User: The target is a type II toxin-antitoxin system HicB family antitoxin from Pantoea.

Target sequence: MLYYGVVEIDHDKTASGYFPGITGCIFAGNDMREALQDAESALNAHFELMAEKGLSIPEANDIPDIDSGDYGESGLKVVMICVDIDITKYLGKSERINITMPHLLIEKIDRAVGQDSRYTSRSHFIAEAARKELSHR

Starting nanobody, numbered sequentially like the target: QVQLQESGGGLVQAGGSLRLSCAASAASSSLAIMGWYRQAPGKERAAAAAATRRGLTEAADSVKGRFTISRDNAKNTVYLQMNSLKPEDTAVYYCAAARKGSSGYGYWGQGTQVTVSS

The predicted pose of the binder on its target:
Amino acid sequence: MLYYGVVEIDHDKTASGYFPGITGCIFAGNDMREALQDAESALNAHFELMAEKGLSIPEANDIPDIDSGDYGESGLKVVMICVDIDITKYLGKSERINITMPHLLIEKIDRAVGQDSRYTSRSHFIAEAARKELSHR
Amino acid sequence: QVQLQESGGGLVQAGGSLRLSCAASAASSSLAIMGWYRQAPGKERAAAAAATRRGLTEAADSVKGRFTISRDNAKNTVYLQMNSLKPEDTAVYYCAAARKGSSGYGYWGQGTQVTVSS
């Protein structure tokens, strides 16, 4: 799922960032490159904690309006970033469910699982596909 | 090292308003993000609102449109204007700050109680 972040860069190159709509998830670096490396780690850590507490993972945000705040501290550079996170592991505890699918679709799913290391099982493939379909709404 | 002092909490009837203040002992230029968290009875502490040095703001969905955060960088103070208060807004409200270059909220106030009666 794609999440948009905002980074404020100081004159000394120190970068500080947050994800609009994911209140409390912040990241940083001594420069922009370090901050970008921290951004994905910070999102994963934040979502892991939310999942441990039984909280729902936020929906992907819209592109932030970074111009709306331009009356604060002058001289800060503001940059928008985008981070793609696999959130399927944070969607709560697994439940066993029974479903029916066309046989040929099942065969295609099983082949894809065998050929793509992103998927560990049929169930994982289906959960990821459902997540992607929900995120397009 | 950074001390945060909240004020403005109290008892208010549903539909009423309160304004919380938080004064920081450090210059606002060293505090990349300041925000408000709240902890309702029996609940985990949760983020309510945040503001950057540049004045970009956000609020949690549960309070969006009712709560407004602002920063006065000259006074090193952050405010939370709380309108249309509901009984479920009853909580201890904590001021929090992240120093620039920090990946976490390292500084917290002692909290101020807000109680909304029905």
């Amino acid at each position: 799922m794609l999440y948009y972040g905002v980074v404020e860069i100081d004159h000394d190159k120190t970068a500080s960032g947050y994800f609009p709509g994911i209140t409390g998830c912040i990241f940083a670096g001594n420069d922009m490159r370090e901050a970008l490396q921290d951004a994905e780690s910070a999102l994963n850590a934040h979502f892991e904690l939310m999942a441990e507490k039984g909280l729902s993972i936020p929906e992907a945000n819209d592109i932030p309006d970074i111009d709306s705040g331009d009356y604060g501290e002058s001289g800060l550079k503001v940059v928008m970033i985008c981070v793609d996170i696999d959130i399927t592991k944070y969607l709560g505890k697994s439940e066993r469910i029974n479903i029916t699918m066309p046989h040929l679709l099942i065969e295609k799913i099983d082949r894809a699982v065998g050929q793509d290391s992103r998927y560990t099982s049929r169930s994982h493939f289906i959960a990821e596909a459902a997540r992607k379909e929900l995120s397009h709404r | 090292q950074v001390q945060l002092q909240e004020s403005g909490g109290g008892l208010v009837q549903a539909g009423g308003s309160l304004r919380l203040s938080c004064a920081a002992s450090a210059a606002s230029s060293s505090l990349a993000i300041m925000g408000w968290y709240r902890q309702a009875p029996g609940k985990e502490r949760a983020a309510a609102a945040a503001a950057t040095r540049r004045g970009l703001t956000e609020a949690a969905d549960s309070v969006k449109g009712r709560f407004t955060i602002s920063r006065d960088n000259a006074k090193n103070t952050v405010y939370l204007q709380m309108n249309s208060l509901k009984p479920e807004d009853t909580a201890v409200y904590y001021c929090a700050a992240a120093r620039k270059g920090s990946s976490g909220y390292g500084y917290w106030g002692q909290g101020t109680q807000v109680t909304v009666s029905s």

All structures and outcomes here are computed predictions, untested by experiment.

Binder K100, in CDR3, forms salt bridges with target D10 and D12 and rests against T14. In which direction does K100S push binding?

Reply: Sharply downward, by prediction, so the starting design remains the incumbent. The variant cannot be placed reliably on the target. A short, neutral serine probably cannot replace lysine's reach and charge at this acidic patch.

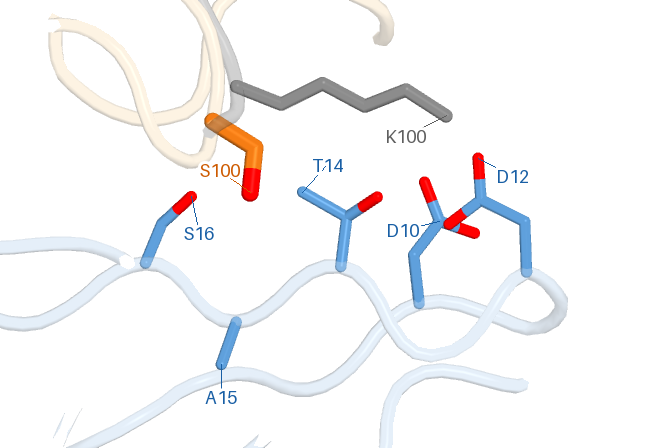
K100S overlaid on the earlier pose near target D10, D12 and T14, with the old side chain gray, the new one orange and target residues blue. The close-ups each come from a single predicted structure, whose polar contacts are dashed; the description keeps to bonds found in a majority of the models.

User: In CDR3, S103 lies against target F27, and Y105 against target I26. Does S103D with Y105N make this a weaker binder?

Reply: Yes, it is predicted to be much weaker, and the incumbent stays. No dependable pose emerges. Losing the aromatic cover over I26 could hurt, as could adding an acid near target D38, but this variant cannot separate the two.

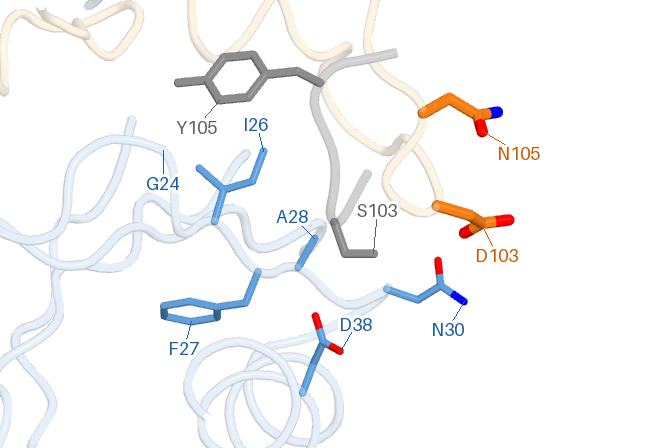
S103D and Y105N overlaid on the earlier pose near target I26, F27 and D38.

User: S30 in CDR1 has no lasting target contact, while S102 in CDR3 grazes target F27 and A28. If a variant with S30R and S102T were made, would it lose grip?

Reply: No, its grip is expected to tighten, and it becomes the incumbent. R30 still has no steady partner, and T102 only brushes A28. Binder S103 trades packing against F27 for a hydrogen bond to target D38, while K100 leaves target T14. That rearrangement may help, though neither replacement can be credited alone.

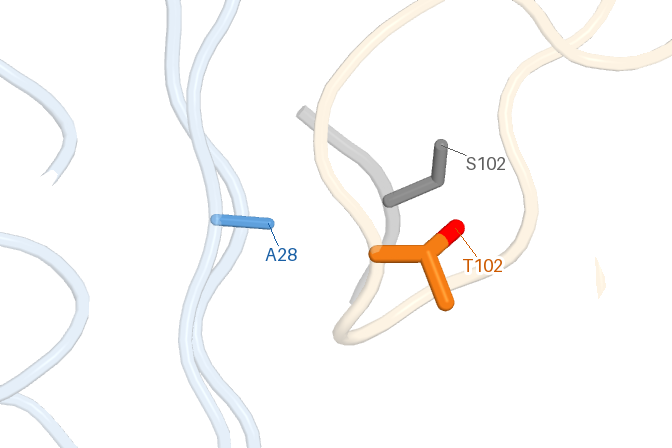
S102T beside target A28.

User: Binder S103 now hydrogen-bonds to target D38. Quick sanity check on S103K: gain, loss, or wash?

Reply: A predicted wash, so S103 stays. Lysine lies against D38 and forms a salt bridge with it, while binder E58 loses its hydrogen bond to the backbone of target T23. The charge pair may only repay the cost of desolvating and ordering a flexible side chain.

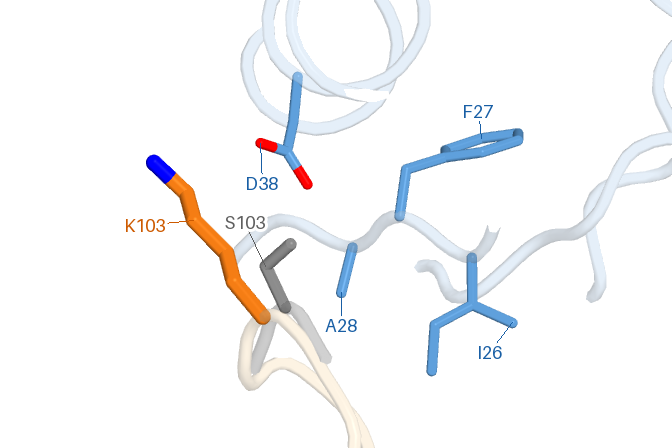
S103K near target F27 and D38.

User: A32 in CDR1 lightly touches target S16. Would swapping the incumbent for the A32H variant improve our hit?

Reply: No, the prediction is a large setback, and A32 is kept. Histidine presses against S16, and binder S103 moves from target D38 back to F27. The ring may be too bulky for a spot where alanine already reaches the target.

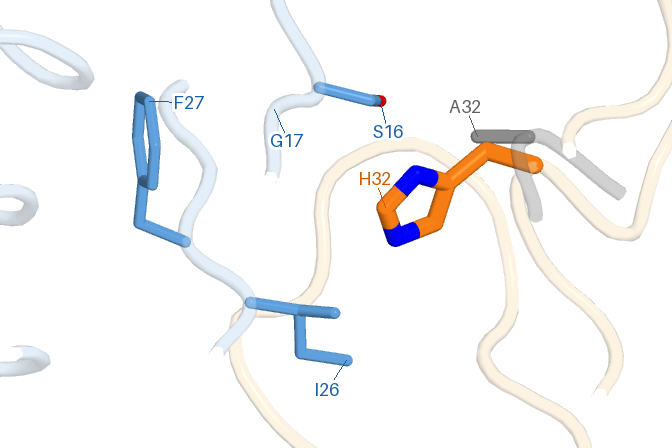
A32H near target S16, G17 and I26.

User: Back to binder S103 and its hydrogen bond with target D38. In which direction does S103N push binding?

Reply: Nowhere; predicted binding stays about level, and the incumbent holds. Asparagine keeps the bond and adds packing against target F27 and D38. It seems to do much the same polar job as serine.

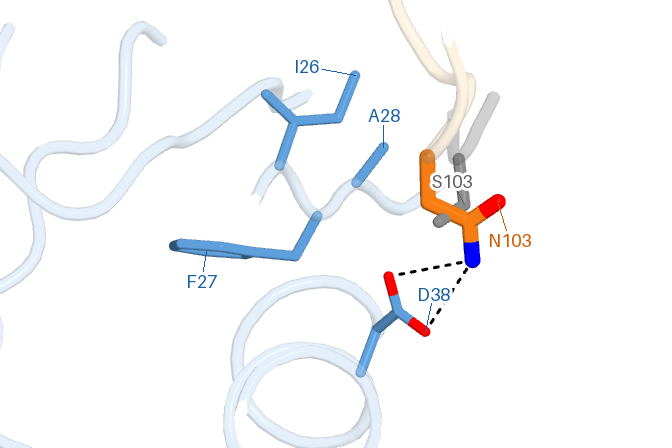
S103N near target F27 and D38.

User: T57 in CDR2 skims target Y18, and binder S103 bonds to target D38. Does T57D with S103A make this a weaker binder?

Reply: Yes, weaker as modelled, so neither is kept. D57 has no stable contact, and A103 only grazes target A28 and D38. Binder R54 and E58 also lose hydrogen bonds to the target backbone at G72 and T23, respectively. The missing hydroxyl, a disturbed CDR2, or both could be responsible.

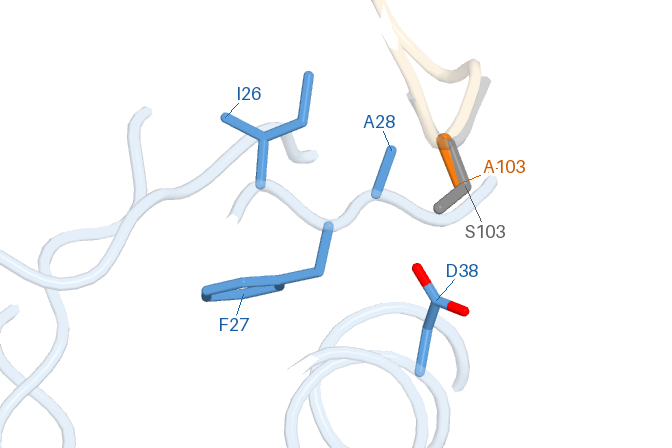
S103A near target A28 and D38.

User: Binder T57 and G104 make only glancing contact with target Y18 and I26, respectively. Would a variant with T57V and G104Y lose grip?

Reply: No, its computed grip is about the same, and the incumbent stands. V57 makes no steady contact, and Y104 still only skims I26, so the ring apparently finds little to bury. Binder S103 shifts from target D38 to F27, and E58 loses its bond to the target T23 backbone, with no evident net cost.

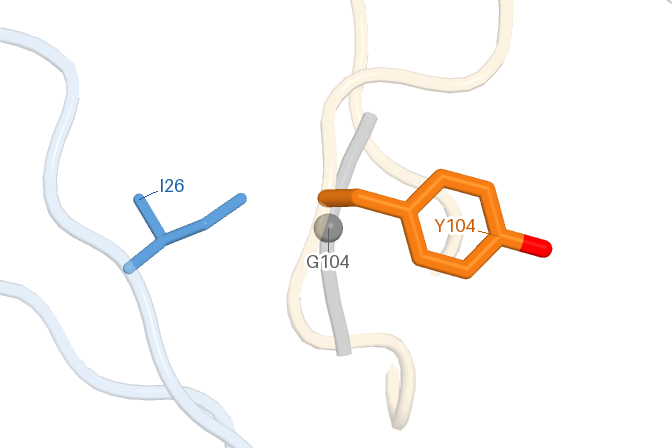
G104Y beside target I26.

User: G55 in CDR2 just brushes target D70. Quick check on G55A: gain, loss, or wash?

Reply: A predicted loss, so glycine stays. A55 has no lasting contact, binder L56 gains packing against target V78, and S103 exchanges target D38 for F27. These contacts do not clearly explain the loss. The loop may need a backbone shape that glycine adopts more easily.

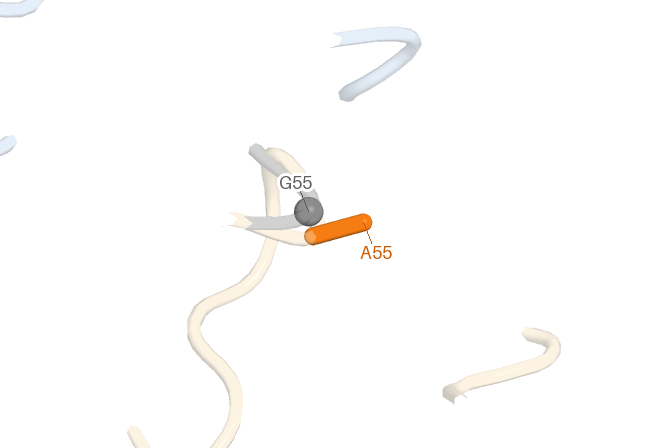
G55A with the old binder overlaid on the new pose and no target residue near enough to draw.

User: I33 in CDR1 sits against target I26. Would trading the incumbent for the I33S variant improve our hit?

Reply: No, it is a predicted setback, and I33 remains. Serine loses the contact, although binder K100 and S103 regain packing against target T14 and F27. E58 also loses its bond to the target T23 backbone. A small polar group probably covers hydrophobic I26 poorly.

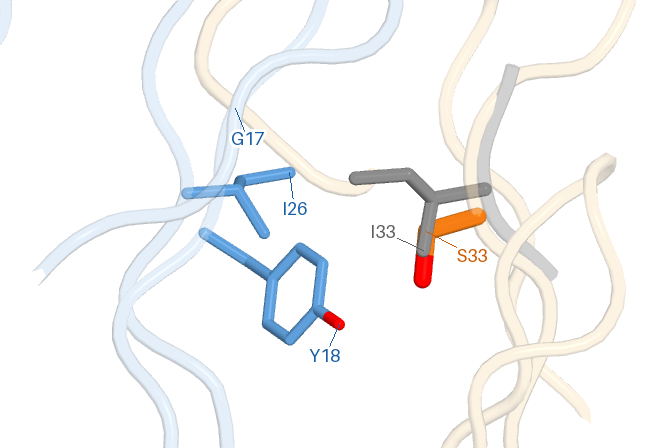
I33S near target Y18 and I26.

User: Binder T102 only grazes target A28. In which direction does T102F push binding?

Reply: Neither way to speak of in the prediction, so T102 is retained. Phenylalanine also only grazes A28, and binder E58 loses its bond to the target T23 backbone. There seems to be no pocket here to reward a ring.

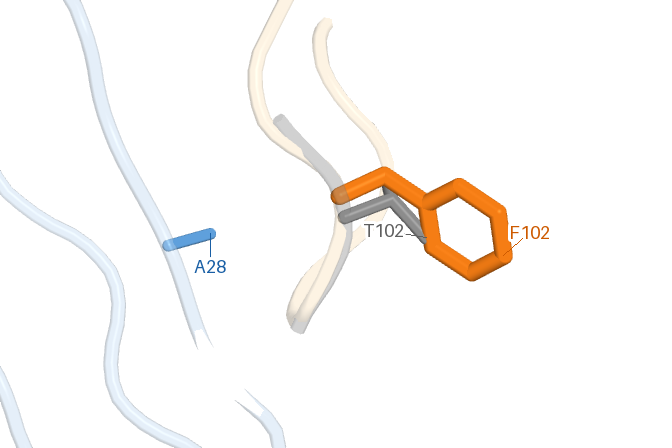
T102F beside target A28.

User: S29 in CDR1 lies at the fringe of target D10 and E73. Does S29T make this a weaker binder?

Reply: No, predicted binding is essentially unchanged, and the incumbent stays. Threonine makes no steady contact, which suggests that serine's faint ones contribute little.

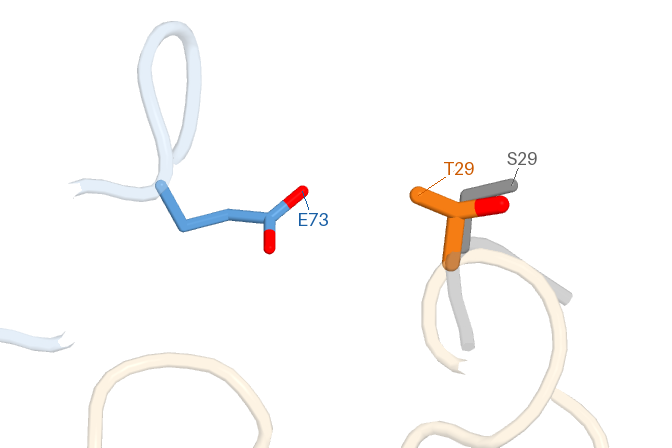
S29T near target E73.

User: R53 in CDR2 forms salt bridges with target D10 and E73, rests against L76, and hydrogen-bonds to E8 through its own backbone. If the R53N variant were made, would it lose grip?

Reply: Yes, its modelled grip loosens greatly, so R53 stays. Asparagine keeps only a faint touch on E8, and binder G101 loses its backbone hydrogen bond to target S16. As with binder K100, a long, positive side chain appears to anchor the loop among the target's acids.

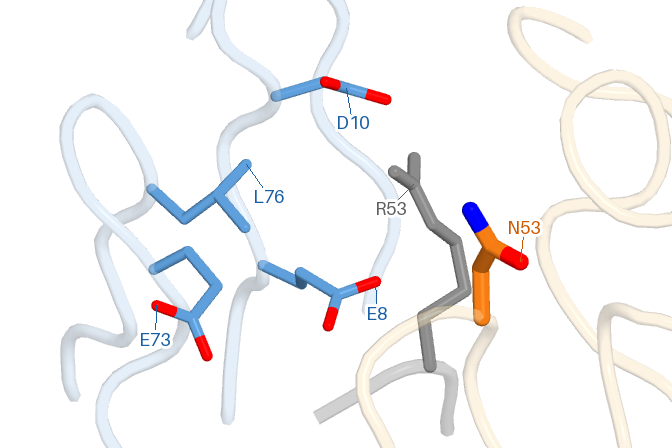
R53N among target E8, D10, E73 and L76.

User: L56 in CDR2 leans on target Y18. Quick sanity check on L56R: gain, loss, or wash?

Reply: A predicted gain, making this the new incumbent. Arginine packs against target Y18 and I66, hydrogen-bonds to the backbone of D65 and I66, and forms a salt bridge with D70. Binder R53 adds packing against target E73, and the backbones of A59 and A60 bond to target T23 as E58 releases that residue's backbone. Arginine's stem likely preserves leucine's packing while its tip reaches new polar partners.

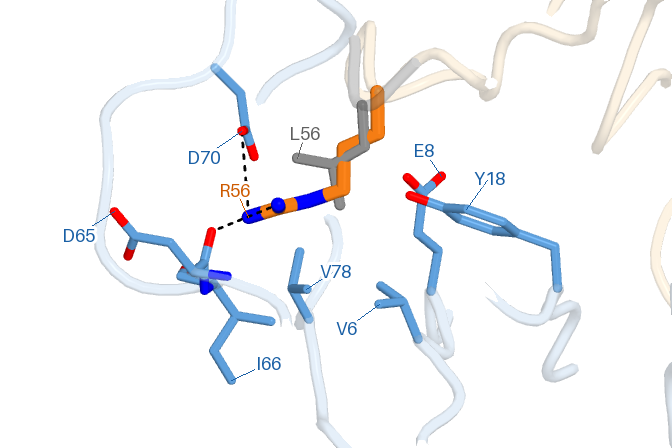
L56R near target Y18, D65, I66 and D70.

User: Binder S29 brushes target D10 and E73, and A98 in CDR3 brushes target I26. Would swapping the incumbent for a variant with S29Q and A98I improve our hit?

Reply: No, a large setback is predicted, and both are dropped. The variant has no reliable pose. Branched isoleucine might crowd I26 or distort the base of CDR3, but S29Q could also contribute.

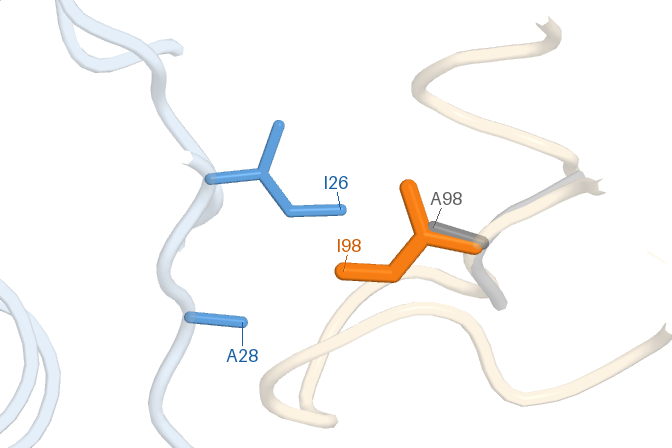
A98I overlaid on the earlier pose near target I26 and A28.

User: Binder A32 still makes light contact with target S16. In which direction does A32Y push binding?

Reply: Steeply downward in the prediction, so the incumbent holds. Tyrosine presses against target E8, S16, G17 and Y18, and the pose shifts. New contacts form with target K53, Y71 and G72, but binder T52 loses its hold on E8, and E44 loses its salt bridge to K53. Taken with A32H, this suggests that a large ring here disrupts the fit despite touching more.

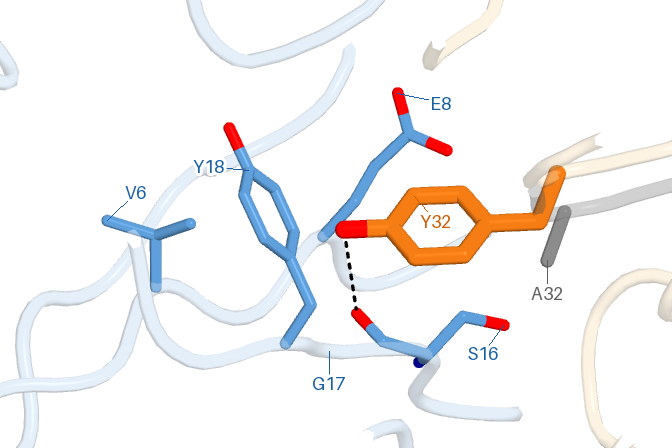
A32Y near target E8, S16, G17 and Y18.

User: E58 in CDR2 packs against target Y18, P20 and T23, and hydrogen-bonds to T23 and the G21 backbone. Does E58D make this a weaker binder?

Reply: No, a stronger one by prediction, and it becomes the incumbent. Aspartate keeps those hydrogen bonds and the packing against Y18 and P20, while it and binder A60 stop packing against T23. The contacts alone do not explain the gain. Perhaps a shorter side chain holds the same bonds while giving up less flexibility.

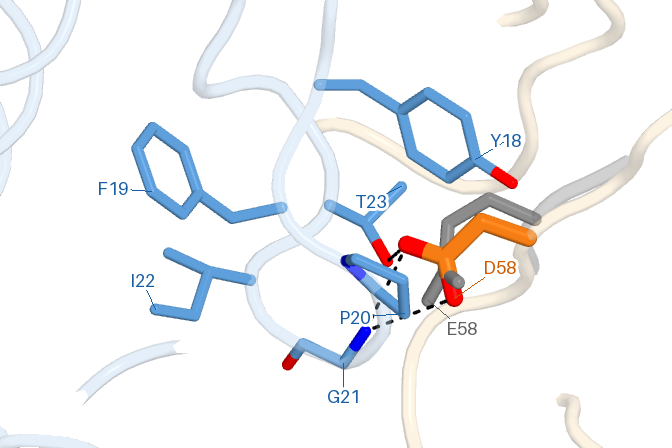
E58D near target Y18, P20, G21 and T23.

User: In this incumbent, S103 still hydrogen-bonds to target D38. Would the S103K variant lose grip now?

Reply: No, its expected grip stays about the same, and S103 is kept. Lysine again lies against D38 and forms a salt bridge, which apparently offers no advantage over serine's hydrogen bond in either background.

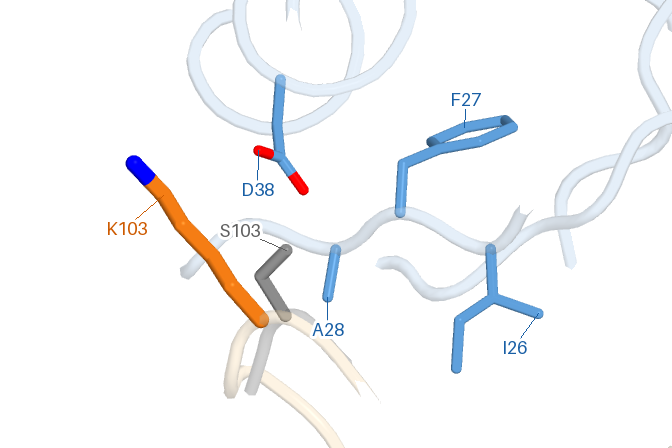
S103K near target F27, A28 and D38.

User: Which design comes out best overall?

Reply: The incumbent carrying S30R, S102T, L56R and E58D. It is predicted to bind far better than the start, with a confidently modelled interface.

Its sequence: QVQLQESGGGLVQAGGSLRLSCAASAASSRLAIMGWYRQAPGKERAAAAAATRRGRTDAADSVKGRFTISRDNAKNTVYLQMNSLKPEDTAVYYCAAARKGTSGYGYWGQGTQVTVSS

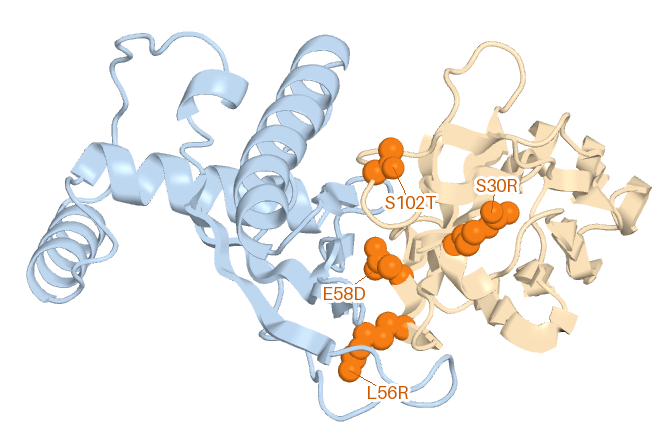
The final complex, with the target pale blue, the binder pale orange and side chains that differ from the start as orange spheres.

User: What does this target want from a binder?

Reply: The predictions favor long, positive side chains facing its acidic surface: binder R53 at target D10 and E73, and K100 at target D10 and D12. Binder R56 suits target Y18 and the backbone of D65 and I66, although in the final design the salt bridge to D70 comes from binder R54.

They also favor hydrophobic I33 against target I26, and a short acid, D58, bonding to target G21 and T23. Binder Y105 on target I26, T52 on target E8 and framework E44 on target K53 support the interface, though none is varied alone.

Binder position 103 accepts serine, asparagine or lysine facing target D38, and rings at 102 or 104 show no clear benefit. The predictions argue against bulky rings at binder position 32, replacing G55, a small polar residue at 33, and short, neutral side chains at 53 or 100.